Substitutions in a minibinder against the SAV0746 GGDEF domain

The target was the GGDEF domain of the uncharacterized membrane protein SAV0746 from Staphylococcus aureus.

Target sequence: QSIALLLIDIDGFKDVNDTYSHKSGDAVLKQMSQLLKNYVPNQFKIFRNGGEEFSVVIHNYSLDQSVKLAENIRSGVEKSSFHLPNKEVIKLSVSIGVGYLTDDDPKSQRKVFKDADDMVHVAKNQGRNKVMFNPI

Starting binder sequence: DLLERLVEAVADPDNREEAGRLFQEFKEKYGAEAGKNLYFIMVIAAGLGNLERLELILDTYDEVREEHPDWSMKEVLDELDDRLDELFSQ

Predicted structure:
């Protein structure tokens, strides 16, 4: 009985709004949502936390399986093209932090969030476009 | 009704604009630190399909604040963690 939380943050999202428009940012978010639905198994919930951040709650995966799913998402976003209202096509990436908790870890689910959040910041500080997690 | 809206937003991934608005409302109601933590605790519970836990999470937070109005937010959240671990280990 394991829980993983993926926090997914779109790299350079503010630059999309600043360079193109808020409507372009909205188009990116809509396309990102569809991409996530394509990569995330149907039993797991996807949430938009606001701005350019999404989360995925994963249950009964190992840490390795959760990280692999996160890497599939990262790679899928990197390979995708995003279509803006002005007909331009852009490339984006995501930074993903993974938090993980098992049944033999009695700490609260808040730790899962804190770990994922910390790892997003690490990913961004280490050059973006990567998945970060605490090894067990 | 904040709870009802949260249940609808968290259960329906296509209602993503409502979820983002609810995140901000949590921060306004409970403060930035507590609201952010409560939101994600509830998101995790909802993502696991444990919708019956959402009201209990908020009630437990309120209990800790009432019992310890002068505790730091760290102390409040640590106590919340302990109580939720006990409640949900059943």
């Amino acid at each position: 009985q394991s829980i993983a939380l993926l926090l997914i943050d779109i790299d350079g999202f503010k630059d999309v709004n600043d360079t193109y428009s808020h409507k372009s940012g909205d188009a990116v978010l809509k396309q990102m949502s569809q991409l996530l639905k394509n990569y995330v198994p149907n039993q797991f919930k996807i949430f938009r936390n606001g701005g350019e951040e999404f989360s995925v709650v994963i249950h009964n995966y190992s840490l390795d399986q959760s990280v692999k799913l996160a890497e599939n998402i990262r790679s899928g976003v990197e390979k995708s093209s995003f279509h803006l209202p002005n007909k331009e096509v852009i490339k984006l990436s995501v930074s993903i932090g993974v938090g993980y908790l098992t049944d033999d870890d009695p700490k609260s689910q808040r730790k899962v969030f804190k770990d994922a959040d910390d790892m997003v910041h690490v990913a961004k500080n280490q050059g973006r476009n990567k998945v970060m997690f605490n090894p067990i | 009704d904040l709870l009802e809206r949260l249940v609808e937003a968290v259960a329906d991934p296509d209602n993503r604009e409502e979820a983002g608005r609810l995140f901000q409302e949590f921060k306004e109601k409970y403060g930035a630190e507590a609201g952010k933590n409560l939101y994600f605790i509830m998101v995790i519970a909802a993502g696991l399909g444990n919708l019956e836990r959402l009201e209990l999470i908020l009630d437990t937070y309120d209990e800790v604040r009432e019992e310890h109005p002068d505790w730091s937010m760290k102390e409040v959240l640590d106590e919340l963690d302990d109580r939720l671990d006990e409640l949900f280990s059943q």

Every structure and binding effect described here was predicted by computation, not measured.

The starting binder served as the first reference. Asp81Val, in its helix 5, replaced an aspartate that hydrogen-bonded to target Ser108 and formed a salt bridge with target Arg110. In predicted binding, the mutant matched the reference, which was retained. Valine only grazed Arg110, but the binder shifted, and new packing against target Ile3 and Leu5 may have compensated.

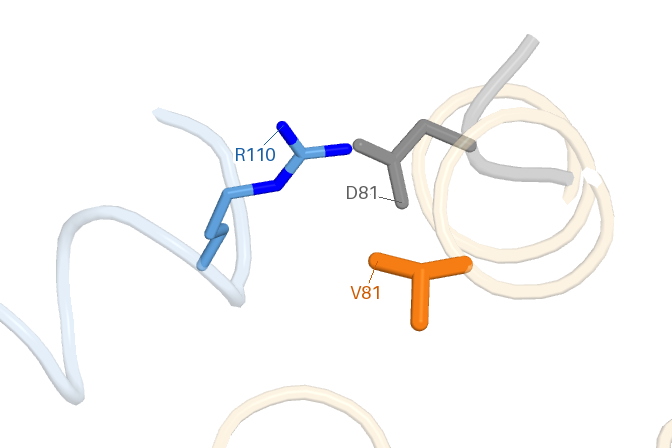
Asp81Val beside target Arg110, with the old binder overlaid on the new pose (old side chain gray, new orange, target blue). Dashes in these pictures mark polar contacts in a single prediction; the text goes by what most predictions agree on, which may be fewer bonds.

Arg16Gln + Met73Lys changed a helix 2 arginine lying against target Arg48 and a helix 5 methionine without lasting contacts. Binding was expected to fall sharply. Gln16 hydrogen-bonded to target Ser33, while salt bridges to target Lys37 and Asp117 disappeared. Neither substitution could be blamed individually.

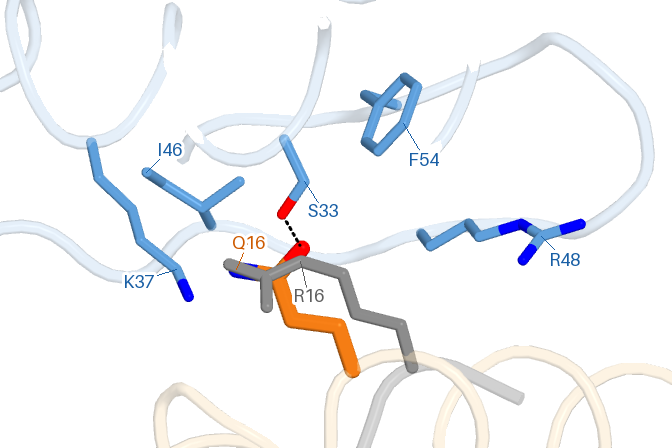
Arg16Gln with target Ser33, Lys37 and Arg48.

Leu77Phe + Asp81Val altered two helix 5 residues touching target Arg110. The computed affinity probably trailed that of the reference. Val81 rested against Arg110, but Phe77 found no stable partner and the binder shifted, perhaps because the ring fitted poorly.

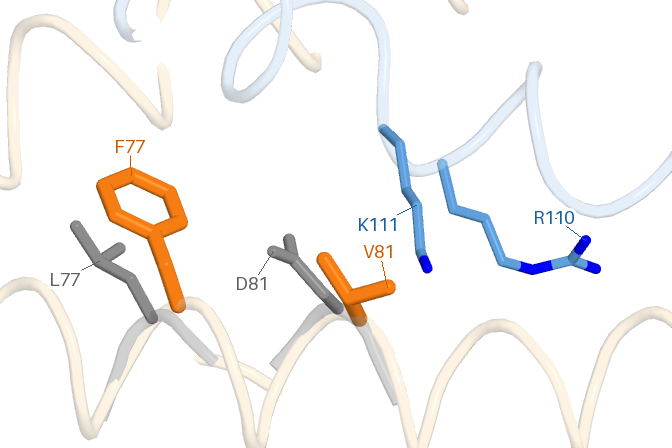
Leu77Phe + Asp81Val with target Arg110 and Lys111, the old binder overlaid on the new pose.

Phe40Tyr added a hydroxyl to a helix 3 ring nestled among target Leu7, Asn49 and Phe113. The mutant was predicted to engage the target far less strongly. No reliable binding arrangement emerged, suggesting that this largely nonpolar site could not accommodate the hydroxyl.

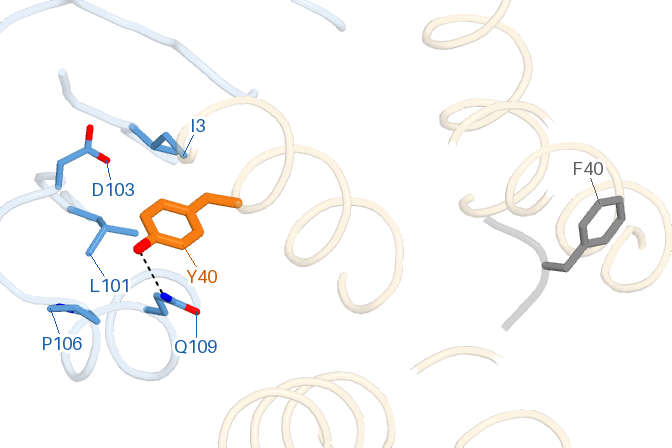
Phe40Tyr with target Ile3, Pro106 and Gln109, the old binder overlaid on the new pose.

Ile41Ala shortened a helix 3 side chain that leaned on target Arg110. It slightly outperformed the reference in predicted binding and became the new reference. Ala41 had no lasting contact, but the binder shifted, bringing its Arg16 against target Lys45 and Phe47. Removing bulk may have allowed a better seating.

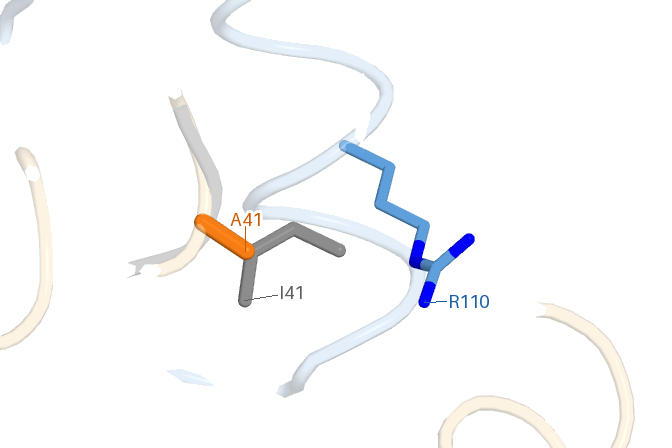
Ile41Ala with target Arg110.

Arg16Glu reversed the charge of that arginine beside target Lys45 and Phe47. Binding was expected to stay level, and the reference stood. Glu16 merely brushed the target, so lost packing may have offset relief from repulsion by Lys45.

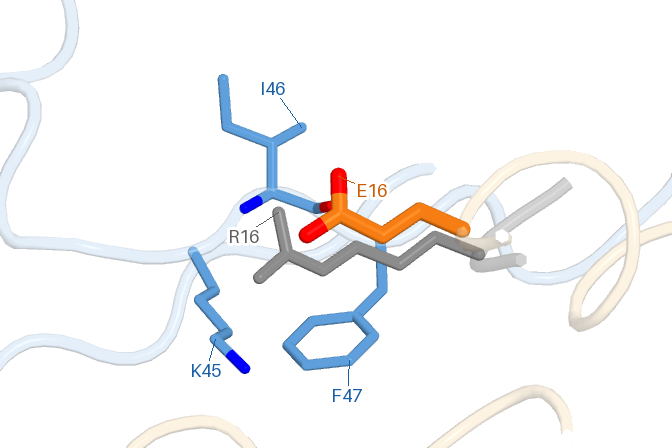
Arg16Glu with target Lys45, Ile46 and Phe47.

Leu84Tyr + Phe88Ala changed two helix 5 residues lacking stable target contacts. Modelled affinity fell slightly short of the reference's. Tyr84 met target Arg110 and Ala88 met target Pro106, but binder Asp85 lost its salt bridge to Arg110, and helix 3 lost some packing, possibly outweighing the gains.

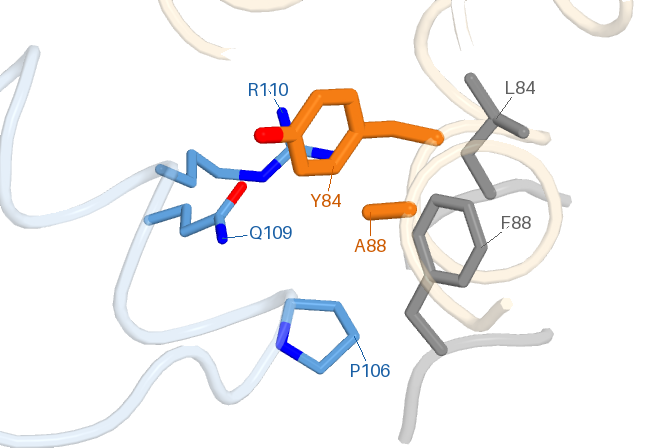
Leu84Tyr + Phe88Ala with target Pro106, Gln109 and Arg110.

Arg16Tyr + Phe88Val replaced the arginine beside target Lys45 and Phe47, along with the unengaged phenylalanine. The mutant was predicted to bind about as strongly as the reference and was set aside. Tyr16 hydrogen-bonded to target Lys37 and lay against target Ile46 and Phe47, while Val88 reached target Pro106. These added contacts brought no evident benefit.

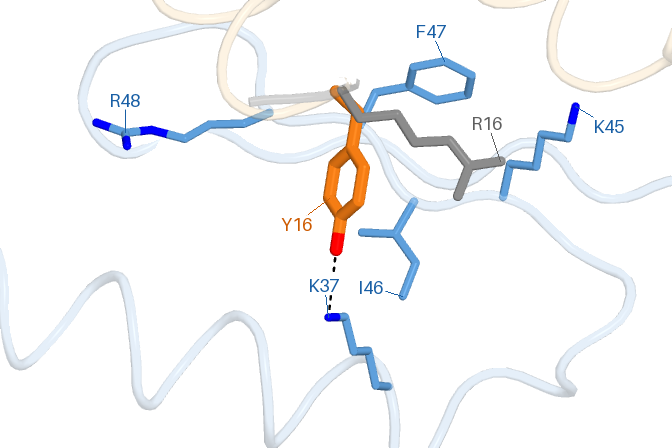
Arg16Tyr with target Lys37, Lys45, Ile46 and Phe47.

Tyr39His exchanged a helix 3 tyrosine that both touched and hydrogen-bonded to target Asn49. It underperformed the reference in predicted binding. Histidine kept the packing but lost the hydrogen bond, plausibly through its shorter reach.

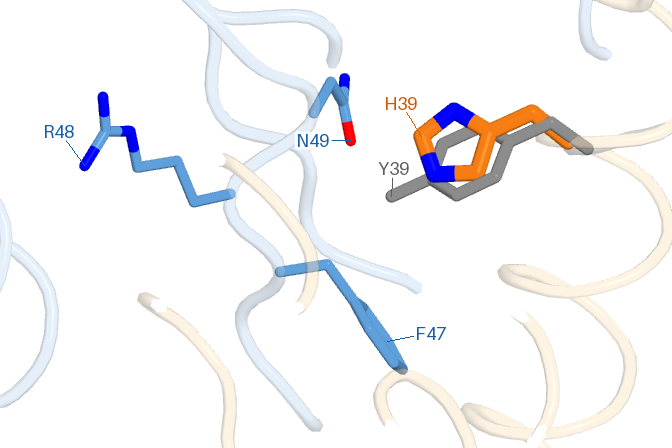
Tyr39His with target Phe47, Arg48 and Asn49.

Ile44Glu put a charge where a helix 3 isoleucine touched target Gln109. Binding was expected to decrease greatly. The binder could not be placed with confidence; burying a carboxylate near nonpolar target Ile3 and Val112 was probably costly.

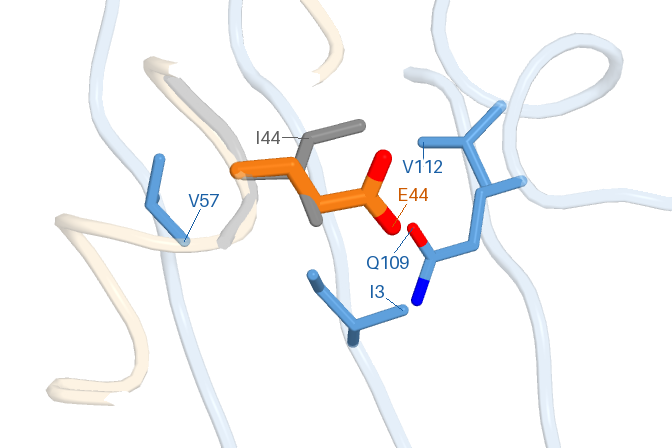
Ile44Glu with target Ile3, Val57, Gln109 and Val112.

Gly20Trp enlarged a helix 2 glycine that skimmed target Arg48, Asn49 and Gly50. The computed affinity lagged far behind that of the reference. No dependable pose emerged, most likely because the helix passed too close to the target to admit an indole ring.

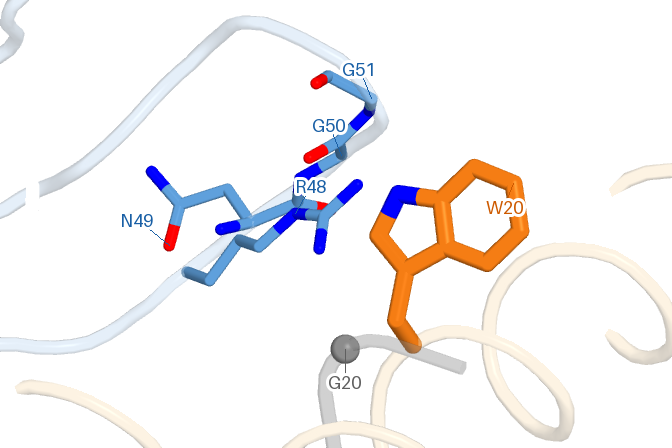
Gly20Trp with target Arg48, Asn49, Gly50 and Gly51.

Arg16Gln, now alone, neutralized the arginine beside target Lys45 and Phe47. The mutant was predicted to engage slightly more strongly and became the reference. Gln16 stayed against Phe47 and hydrogen-bonded to the backbone of target Arg48. That combination may have mattered more than removing positive charge, which glutamate had also done. The earlier loss with Arg16Gln + Met73Lys could thus have reflected Met73Lys or the Ile41 background.

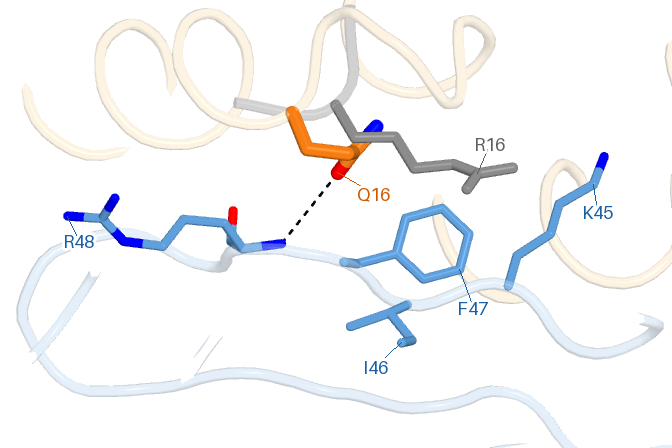
Arg16Gln with target Lys45, Phe47 and Arg48.

Asn50Asp charged a binder loop residue with no persistent target contact. Its predicted standing matched the reference's, so it was not kept. Asp50 remained unengaged too, which probably explained the indifference.

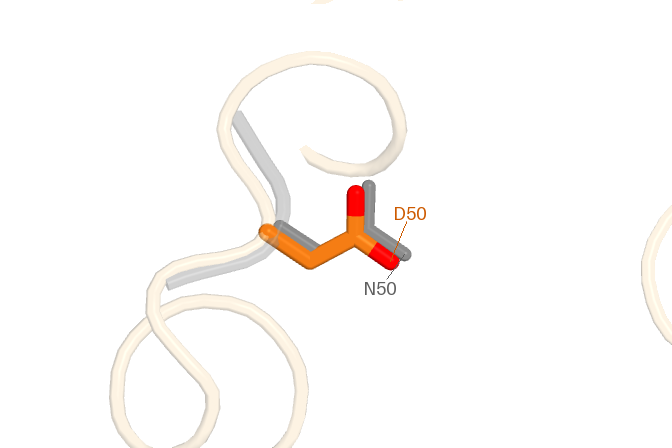
Asn50Asp, with no target residue near enough to draw.

Val43Ile lengthened a helix 3 side chain resting on target Phe47. Binding was expected to remain level, leaving the reference in place. Isoleucine preserved that contact while binder Gln16 moved toward target Ile46, suggesting that the extra carbon was accommodated without benefit.

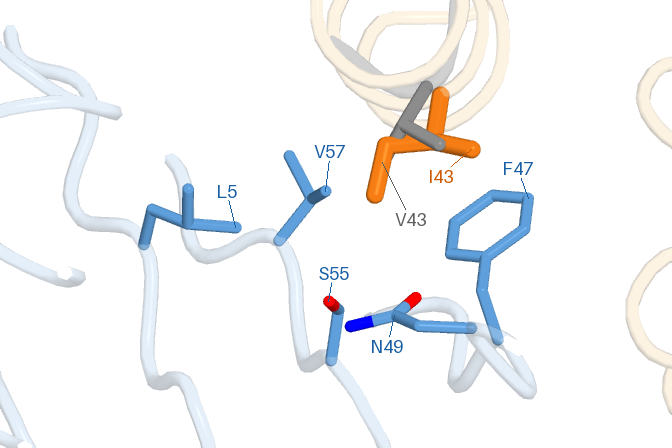
Val43Ile with target Leu5, Phe47 and Val57.

Asn50Asp + Glu66Lys paired the loop substitution with a charge reversal in helix 4, neither original residue holding the target. Modelled affinity roughly equalled that of the reference, which stayed. Neither new residue engaged the target, so their charges apparently mattered little.

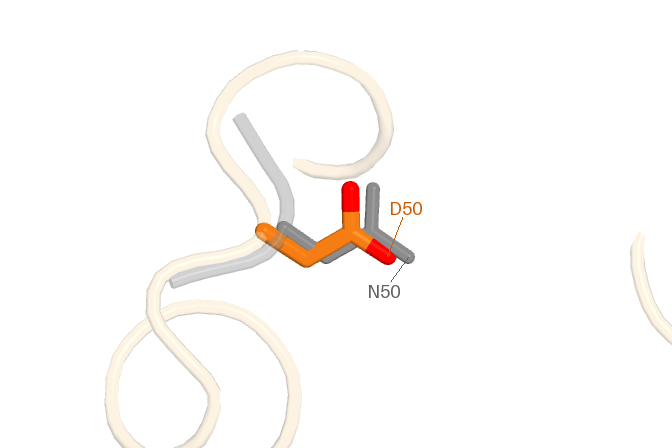
Asn50Asp in the double mutant, with no target residue within drawing range.

Gln16Asp replaced the glutamine that touched target Phe47 and bonded to the backbone of target Arg48. The mutant was predicted to bind about as strongly and was not adopted. Asp16 lost the hydrogen bond but lay against target Ile46 and Phe47, and a new bond from the backbone of binder Pro13 to target Lys45 perhaps compensated.

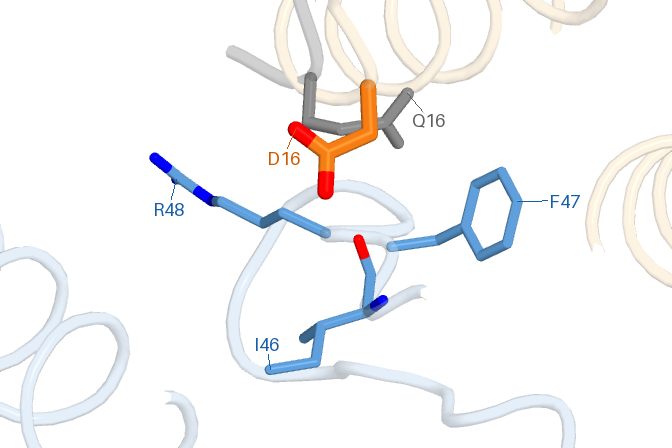
Gln16Asp with target Ile46, Phe47 and Arg48.

Gly47Phe added a ring where binder helix 3 lightly met target Lys45, Phe47, Val57 and His59. In predicted binding it fell far below the reference. No trustworthy pose was found, suggesting that glycine had permitted a close approach that the ring blocked.

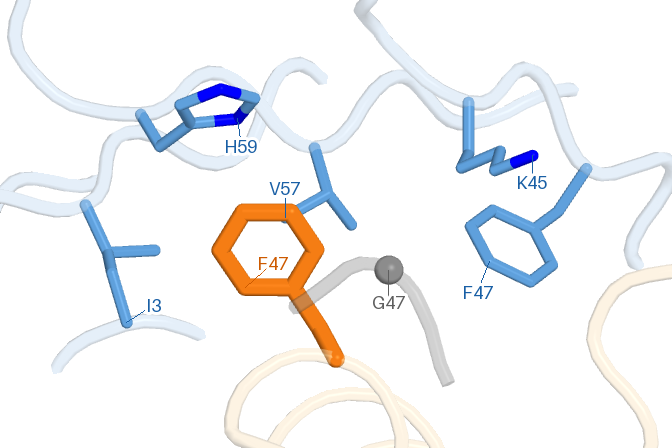
Binder Gly47Phe with target Lys45, Phe47, Val57 and His59.

Arg53Lys + Asp81Val changed a helix 4 arginine lying against target Pro106 and an aspartate that by now only grazed target Arg110. Binding was expected to increase, and the mutant became the reference. Lys53 just brushed target Gln109, as Val81 did Arg110, while binder Gln24 gained a hydrogen bond to the backbone of target Asn49. The local contacts did not explain the gain, and neither substitution was tested alone in this background.

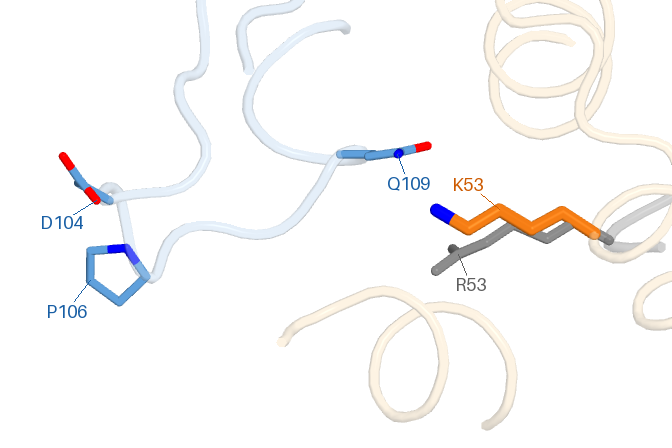
Arg53Lys with target Asp104, Pro106 and Gln109.

The best design therefore carried Arg16Gln + Ile41Ala + Arg53Lys + Asp81Val. It was predicted to bind far better than the start, with a confidently modelled interface.

Final sequence: DLLERLVEAVADPDNQEEAGRLFQEFKEKYGAEAGKNLYFAMVIAAGLGNLEKLELILDTYDEVREEHPDWSMKEVLDELVDRLDELFSQ

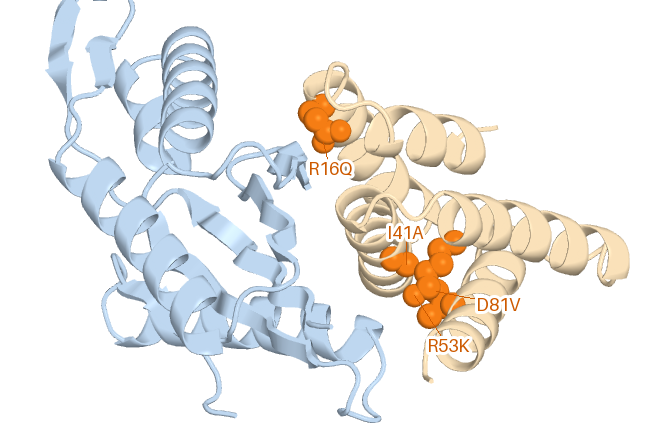
The final complex, with the target pale blue, the binder pale orange and the substituted side chains as orange spheres.

Overall, the predictions favored a nonpolar face on binder helix 3: Phe40 against target Leu7 and Phe113, valine or isoleucine at 43 against target Phe47, Ile44 against target Ile3 and Gln109, and Leu48 against target Ile3, Val57 and His59. Alongside it, they favored hydrogen bonds to target Arg48 and Asn49, supplied by binder Tyr39, Gln16, Gln24 and the Gly20 backbone. Binder position 16 tolerated several side chains, with glutamine holding a slight edge over arginine, as alanine did over isoleucine at 41. Lys53 and Val81 were favored together, and a salt bridge from position 81 to target Arg110 appeared dispensable.

The predictions argued against bulky rings at binder Gly20 or Gly47, a hydroxyl on Phe40, a negative charge at 44 and histidine at 39. Extra contacts at the rim did not by themselves improve predicted binding.